Target, a DinB-like domain-containing protein from the Terrabacteria group: MLIQELRLIYLREIATLERELALYPDDQSVWTVLPGLPNAGGTLFLHLAGSLQHFFGAVLGKTGYVRNRAAEFSTRDLPRADIQEQLSQARQAVNAAFANIRDVDLEEPFPVVFADEPFSNRLTLLQFSSHLAYHLGQIDFHRRAVTQQHTSANAIDPAGLQEG

Starting nanobody, numbered sequentially: QVQLQESGGGLVQPGGSLRLSCAASGYTNDNYFDNWVRQAPGEGREWVSGIIVRTGKTYYADSVKGRFTIARDNVKNTLYLLMDSLKSDDTAVYYCARYPIEDSGTNDTAYWGQGTQVTVSS

Folding the sequences together gives this model.
């Protein structure tokens, strides 16, 4: 069932984000700005956590989460423990949303419209999974560059799809 | 704050017609996708129809195509659903729902009305 498969992908990527965060050696390295890059890893972590909490929490789950997208990009020097808490909240929002989505709902419009065209829940969830993977890749490059470590966070590992 | 109030529900015979209304109060702008969603007893919600306020483009679930018509009066800020050729399967509580159109700087979520009962029975 597509809903369960998407849930596995989202949870795998969030778990990978948590492993990436743990591979930074300190709080400051997460916020190191590299030449030619507009965002440090910390910004991308906050952006992903905010996006997931908004669309899965507030929009789909009616959690009352109030997103501040501008702060996702302007916040600096947040400790890793606070970033981890945001990722934990995003995981909870994603889990709760997927527990309530039915396969018959996939063809219905997502309750936020992008670019004046309603997208199905199916297309929107696929688009959000691509967005998540894209920024995860950016974080992986930033972490490796900042730490000068080749350590893998096992990103996109198919084994993560075998256990829900 | 947007508030939505449905009206026009009632009891109707199969093959009959009914018009639902949804009055919106609060901010008046065109940055929404306005929808009808229904819920039959003991069932999940089922999306019925939607209209993009800015463009007037309409969308219908397959189950209602050719029988239902969605429309808006933008001056009155009122959404309508004209239901023709009603069947017993159309029996449900009908909700209007206003989905925001995403743009930079907005974090709106969907707004929902309280619902109006439609019963199709002989």
């Amino acid at each position: 069932m597509l809903i369960q498969e998407l849930r596995l992908i989202y949870l795998r990527e969030i778990a990978t984000l948590e492993r990436e965060l743990a591979l930074y050696p300190d709080d400051q390295s997460v916020w190191t700005v590299l030449p030619g890059l507009p965002n440090a890893g910390g910004t991308l972590f906050l952006h992903l956590a905010g996006s997931l909490q908004h669309f899965f929490g507030a929009v789909l789950g009616k959690t009352g989460y109030v997103r501040n997208r501008a702060a996702e990009f302007s916040t600096r020097d947040l400790p890793r423990a606070d970033i981890q808490e945001q990722l934990s909240q995003a995981r909870q929002a994603v889990n709760a949303a997927f527990a309530n989505i039915r396969d018959v709902d996939l063809e219905e419009p997502f309750p936020v419209v992008f670019a004046d065209e309603p997208f199905s829940n199916r297309l929107t969830l696929l688009q959000f999974s691509s967005h998540l993977a894209y920024h995860l890749g950016q974080i992986d490059f930033h972490r490796r560059a900042v730490t000068q470590q080749h350590t893998s966070a096992n990103a996109i590992d198919p084994a993560g799809l075998q256990e829900g | 704050q947007v508030q939505l109030q449905e009206s026009g529900g009632g009891l109707v015979q199969p093959g009959g017609s009914l018009r639902l209304s949804c009055a919106a109060s609060g901010y008046t702008n065109d940055n929404y996708f306005d929808n009808w969603v229904r819920q039959a007893p003991g069932e999940g919600r089922e999306w019925v129809s939607g209209i993009i306020v800015r463009t007037g483009k309409t969308y219908y679930a397959d189950s209602v195509k050719g029988r239902f018509t969605i429309a808006r009066d933008n001056v009155k800020n009122t959404l309508y659903l004209l239901m023709d050729s009603l069947k017993s399967d159309d029996t449900a509580v009908y909700y209007c729902a206003r989905y925001p159109i995403e743009d930079s700087g907005t974090n709106d979520t969907a707004y929902w009305g309280q619902g109006t009962q439609v019963t199709v029975s002989s």

Every structure and outcome here comes from a computed prediction of the interface, not from measurement.

## Round 1: Glu102 and Thr109

Problem: What do E102Y and T109V do in the binder's CDR3 loop?

Solution: Predicted binding is stronger, and this becomes the running best. Tyr102 keeps the glutamate's backbone hydrogen bond to target Val113 and its contact with Phe114, and adds packing against Phe55 and Val112. Val109, like the threonine, rests on target Ala58 and Val59. Binder Ser104 and Asn107 gain contacts with target Arg69 and Val66, respectively. A ring plausibly suits this hydrophobic patch, though neither swap is tested alone.

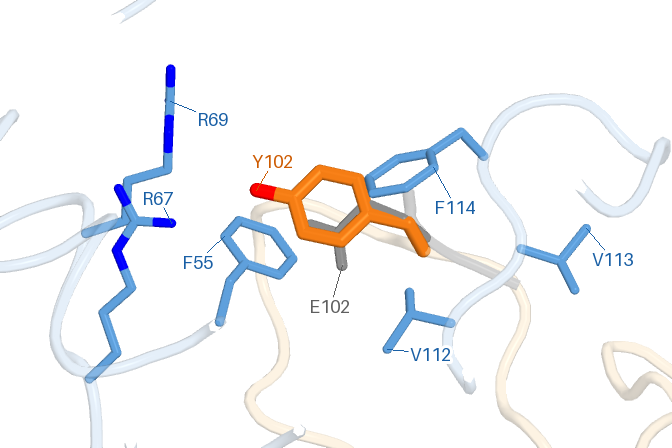
E102Y, with the old side chain gray, the new one orange, and target residues including Phe55, Val112 and Phe114 blue. Only one of the repeated predictions is pictured each time, with dashes for its possible hydrogen bonds; the discussion ignores those that don't recur across predictions.

## Round 2: Ser104 and Ala110

Problem: How does CDR3 respond to S104Q with A110W?

Solution: The variant is predicted to bind far worse and is dropped. Before the swaps, Ser104 lies against target Arg69 and Ala110 grazes target Pro111. Tryptophan may be too bulky here, but the variant cannot be placed reliably, so its contacts are unknown.

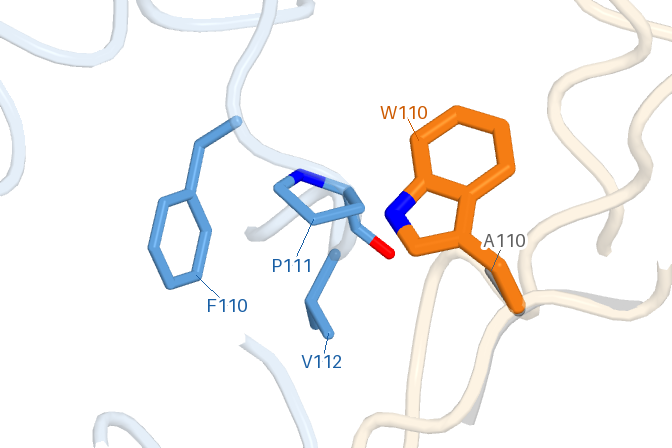
A110W laid onto the earlier pose, beside target Phe110, Pro111 and Val112.

## Round 3: Asp108

Problem: What comes of reversing a CDR3 charge with D108R?

Solution: The modelled interface improves, and the swap is kept. Asp108 only brushes target His54, and Arg108 only brushes His54 and Val112. Meanwhile, binder Asn107 trades its contact with target Val66 for one with His54. These small shifts do not clearly explain the gain.

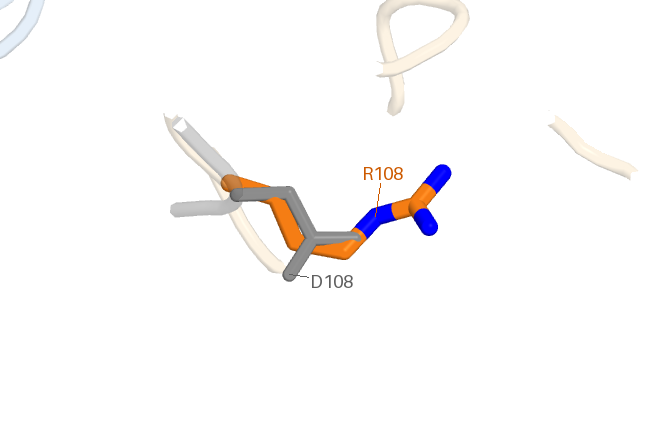
D108R, with no target residue near enough to be drawn.

## Round 4: Pro100

Problem: What happens with P100A in CDR3?

Solution: Predicted binding is much weaker, so proline stays. Both residues make the same backbone hydrogen bond with target Val113, leaving the loss unexplained by contacts. Proline restricts backbone motion and may hold the loop in a shape that fits the target.

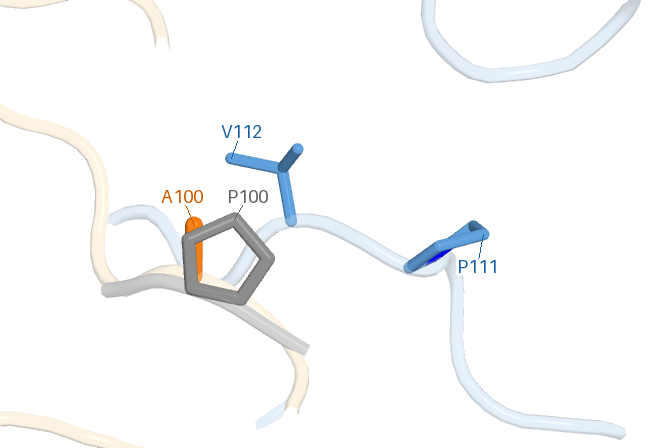
P100A beside target Pro111 and Val112.

## Round 5: Arg54 and Tyr99

Problem: How does R54P in CDR2 fare together with Y99N in CDR3?

Solution: The pair underperforms severely in silico and is discarded. In the running best, Arg54 hardly reaches target Asp116, while Tyr99 packs against target Phe110 and Pro111. No dependable pose emerges for the variant. Losing the ring could be responsible, as could a proline distorting CDR2.

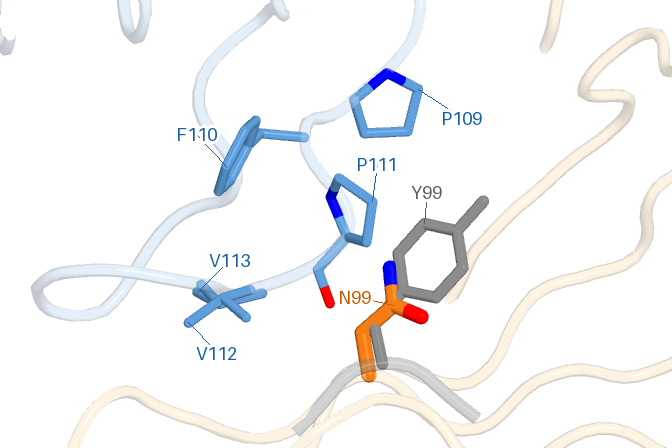
Y99N near target Pro109, Phe110 and Pro111.

## Round 6: Ile101 and Tyr102

Problem: What is the effect of I101L and Y102V, neighbours in CDR3?

Solution: This is expected to be a far weaker binder, and the running best stands. Leu101 touches target Val113 as isoleucine does. Val102 retains the backbone bond and the contacts with target Val112 and Phe114, but loses Phe55 and the hydrogen bond that Tyr102 makes to Arg67 in the running best. Binder Asn107 also leaves target His54. Valine is probably too short to span the patch, although the leucine may contribute.

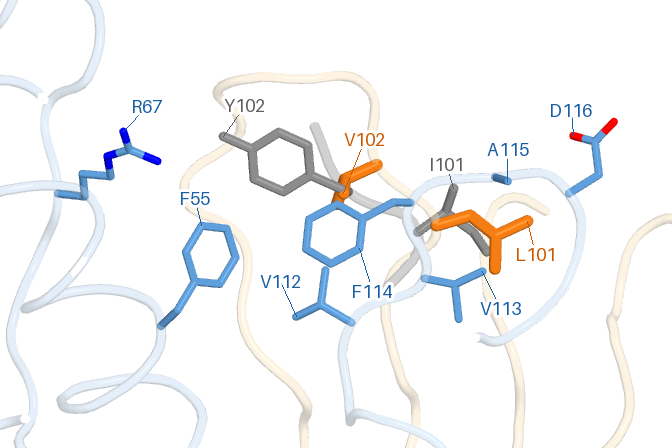
Y102V and I101L with target Phe55, Arg67, Val113 and Phe114.

## Round 7: Tyr59 and Tyr102

Problem: What if two tyrosines change, through Y59V in CDR2 and Y102F in CDR3?

Solution: The modelled interface deteriorates, and neither swap is kept. Tyr59 leans on target Pro118, whereas Val59 finds no stable partner. Phe102 preserves the ring's packing and the backbone bond but lacks the hydroxyl that bonds to target Arg67. Binder Asn107 picks up a hydrogen bond to that arginine, apparently too little to offset the losses.

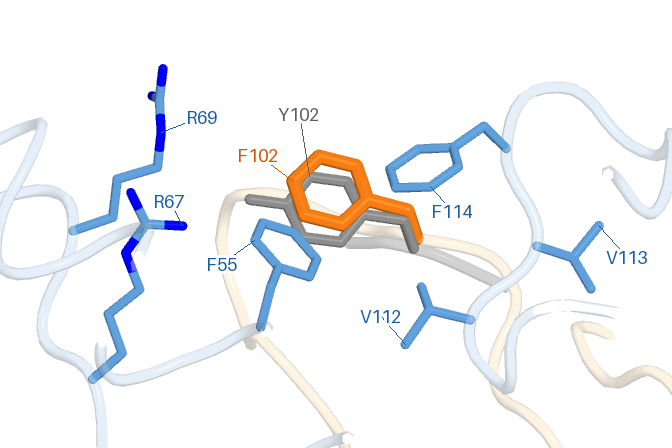
Y102F among target Phe55, Arg67, Val112 and Phe114.

## Round 8: Ile52

Problem: Where does I52H in CDR2 lead?

Solution: The design is predicted to bind much worse, so isoleucine remains. Ile52 makes only glancing contact with target Val113, Asp116 and Pro118, yet with histidine the binder has no trustworthy placement. A wider, more polar ring may fit this space poorly, though the contacts cannot confirm it.

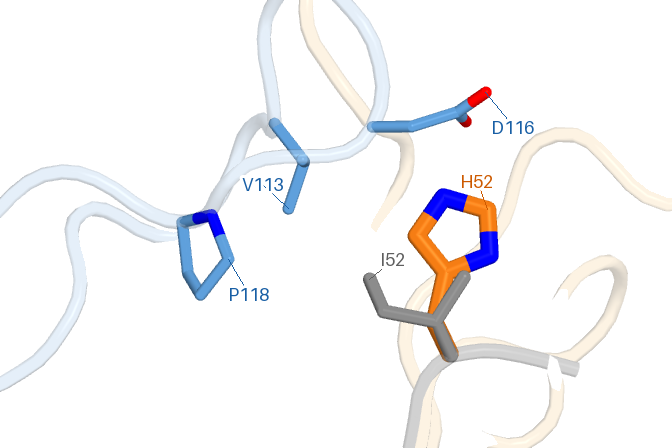
I52H laid onto the earlier pose, near target Val113, Asp116 and Pro118.

## Round 9: Ser104 and Ala110

Problem: How does CDR3 respond to S104E with A110P?

Solution: The variant outperforms the running best in silico and replaces it. Ser104 by now only skims target Arg69, whereas Glu104 packs against it and forms a salt bridge. Pro110 turns alanine's light touch on target Pro111 into packing against both Pro111 and Val59. Binder Pro100 gains contact with target Val112, while binder Asn107 and Val109 lose target His54 and Val59, respectively. Charge pairing and a compact nonpolar ring may both help.

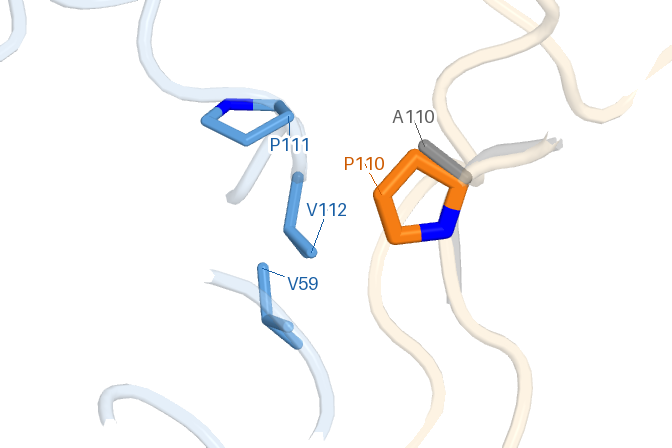
A110P beside target Val59, Pro111 and Val112.

## Round 10: Lys57

Problem: What does K57R do in CDR2?

Solution: Predicted binding is essentially unchanged, and the running best keeps its lysine. Either side chain forms a salt bridge with target Glu117, which suggests that the two positive groups serve equally well.

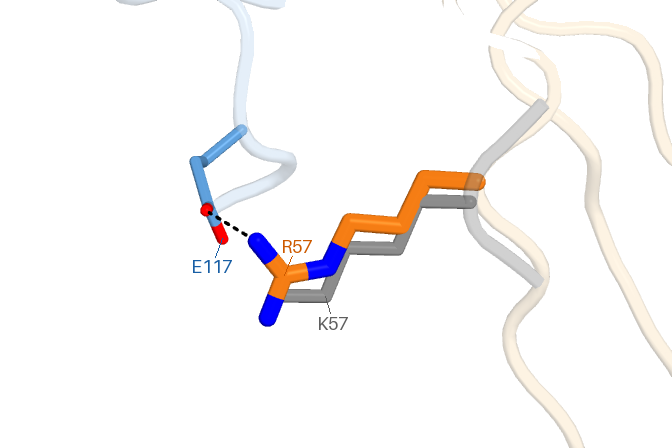
K57R with target Glu117.

## Round 11: Ile101 and Tyr102

Problem: What follows from the polar CDR3 swaps I101T and Y102E?

Solution: Predicted binding is weaker, and both are set aside. Thr101 still sits against target Val113, but Glu102 merely grazes that residue, giving up tyrosine's packing and hydrogen bonds. Binder Glu104 loses its hold on target Arg69, salt bridge included, while Arg108 gains a backbone hydrogen bond to target His54. A charge at 102 seems ill suited to the nonpolar patch, though its effect is not isolated.

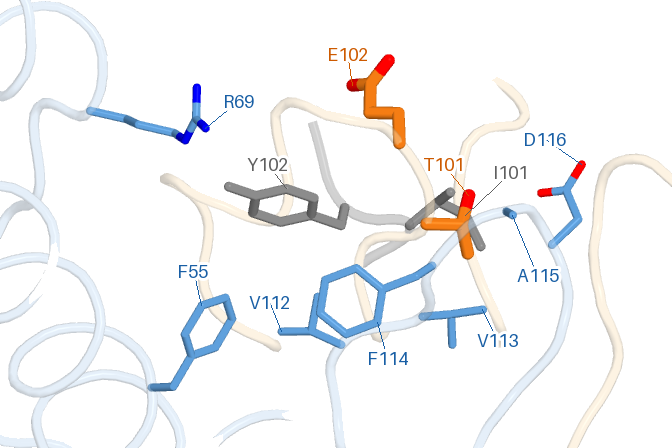
Y102E and I101T with target Phe55, Arg69, Val113 and Phe114.

## Round 12: Tyr99 and Tyr102

Problem: How do Y99L and Y102W compare with these two CDR3 tyrosines?

Solution: The variant is expected to be a much weaker binder and is not retained. Tyr99 covers target Phe110 and Pro111, and Tyr102 covers target Phe55, Val112 and Phe114. With the replacements, the pose is too uncertain to read. Leucine may cover too little, or tryptophan may crowd its site.

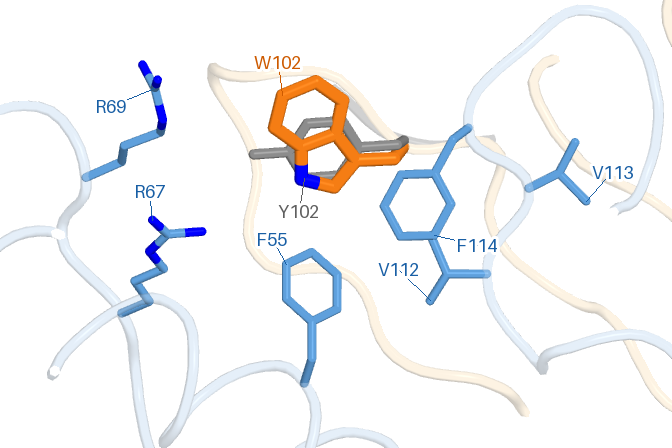
Y102W near target Phe55, Arg67, Val112 and Phe114.

## Round 13: Pro100 and Glu104

Problem: What results from P100M and E104D in CDR3?

Solution: The modelled interface deteriorates sharply, so the running best holds. Met100 keeps the backbone bond to target Val113 but loses proline's packing against Val112. Asp104, one carbon shorter than glutamate, scarcely reaches target Arg69 and forms no salt bridge. Both a looser loop and a shorter reach could matter.

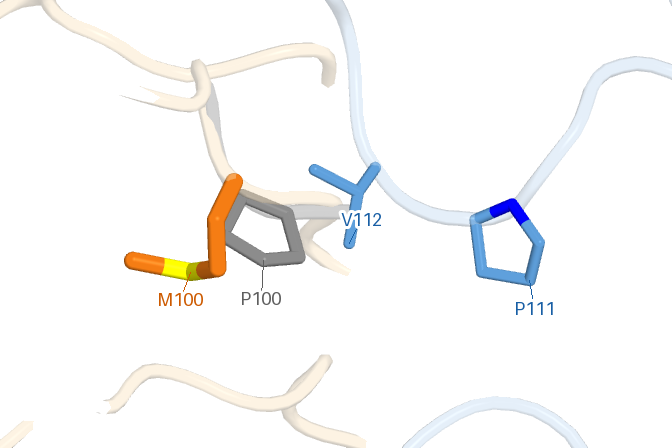
P100M beside target Pro111 and Val112.

## Round 14: Tyr99 and Pro100

Problem: What happens when Y99A and P100G shrink adjacent CDR3 residues?

Solution: Predicted binding is far weaker, and the swaps are dropped. Ala99 retains target Pro111 but loses Phe110, and Gly100 keeps the backbone bond to target Val113 but loses Val112. Binder Tyr102 also loses its hydrogen bond to target Arg67. Reduced packing and greater flexibility are likely causes.

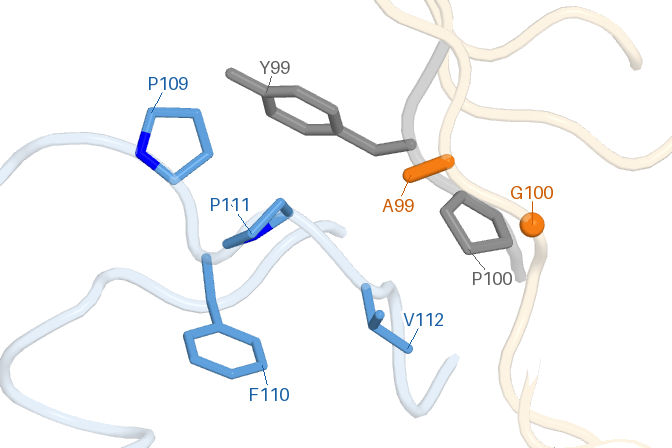
Y99A and P100G with target Phe110, Pro111 and Val112.

## Round 15: Tyr99 and Asn107

Problem: What do Y99T and N107S bring to CDR3?

Solution: The pair underperforms by a wide margin in silico and is not adopted. Thr99 contacts target Pro111 but, unlike tyrosine, misses Phe110. Ser107 keeps asparagine's contact with target Arg67 and adds His54. The missing ring is the likelier cause, although position 99 never changes alone.

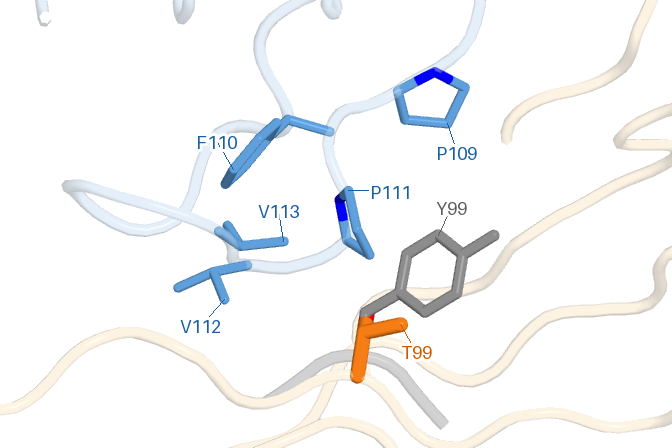
Y99T near target Pro109, Phe110 and Pro111.

## What the predictions favor

The overall best design comes from round 9 and carries E102Y, S104E, D108R, T109V and A110P. It is predicted to bind far better than the starting nanobody, and its interface is modelled with confidence.

Final sequence: QVQLQESGGGLVQPGGSLRLSCAASGYTNDNYFDNWVRQAPGEGREWVSGIIVRTGKTYYADSVKGRFTIARDNVKNTLYLLMDSLKSDDTAVYYCARYPIYDEGTNRVPYWGQGTQVTVSS

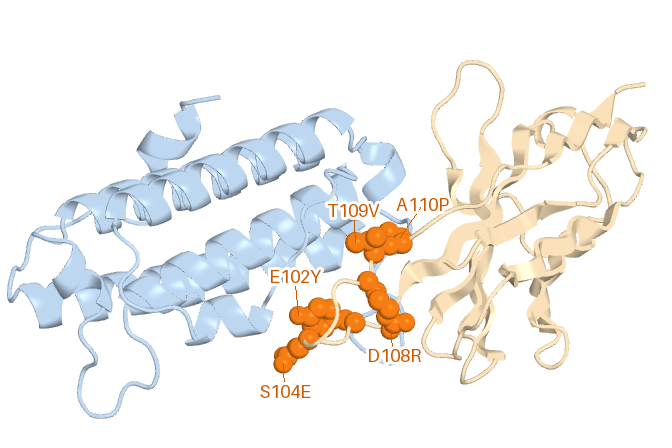
The final complex, with the target pale blue, the binder pale orange and side chains that differ from the start as orange spheres.

The predictions favor a CDR3 that pairs its backbone with target Val113 through positions 100 and 102 and covers the surrounding nonpolar surface. That means tyrosine at 99 against target Phe110 and Pro111, rigid proline at 100, and isoleucine at 101. At 102, tyrosine offers both a ring for target Phe55, Val112 and Phe114 and a hydroxyl for Arg67. Glutamate at 104 reaches target Arg69, and compact nonpolar residues at 109 and 110 meet target Ala58, Val59 and Pro111. Arginine is preferred to aspartate at 108, for unclear reasons.

Outside CDR3, binder Phe33, Trp47 and Tyr59 supply aromatic packing around target Pro109 and Pro118, though the first two are never varied. Either lysine or arginine at 57 pairs with target Glu117.

The clearest things to avoid are alanine at 100 and histidine at 52, each tested alone. Paired swaps also argue, less directly, against replacing the binder's tyrosines at 59, 99 or 102, shortening Glu104, or putting a bulky residue at 110.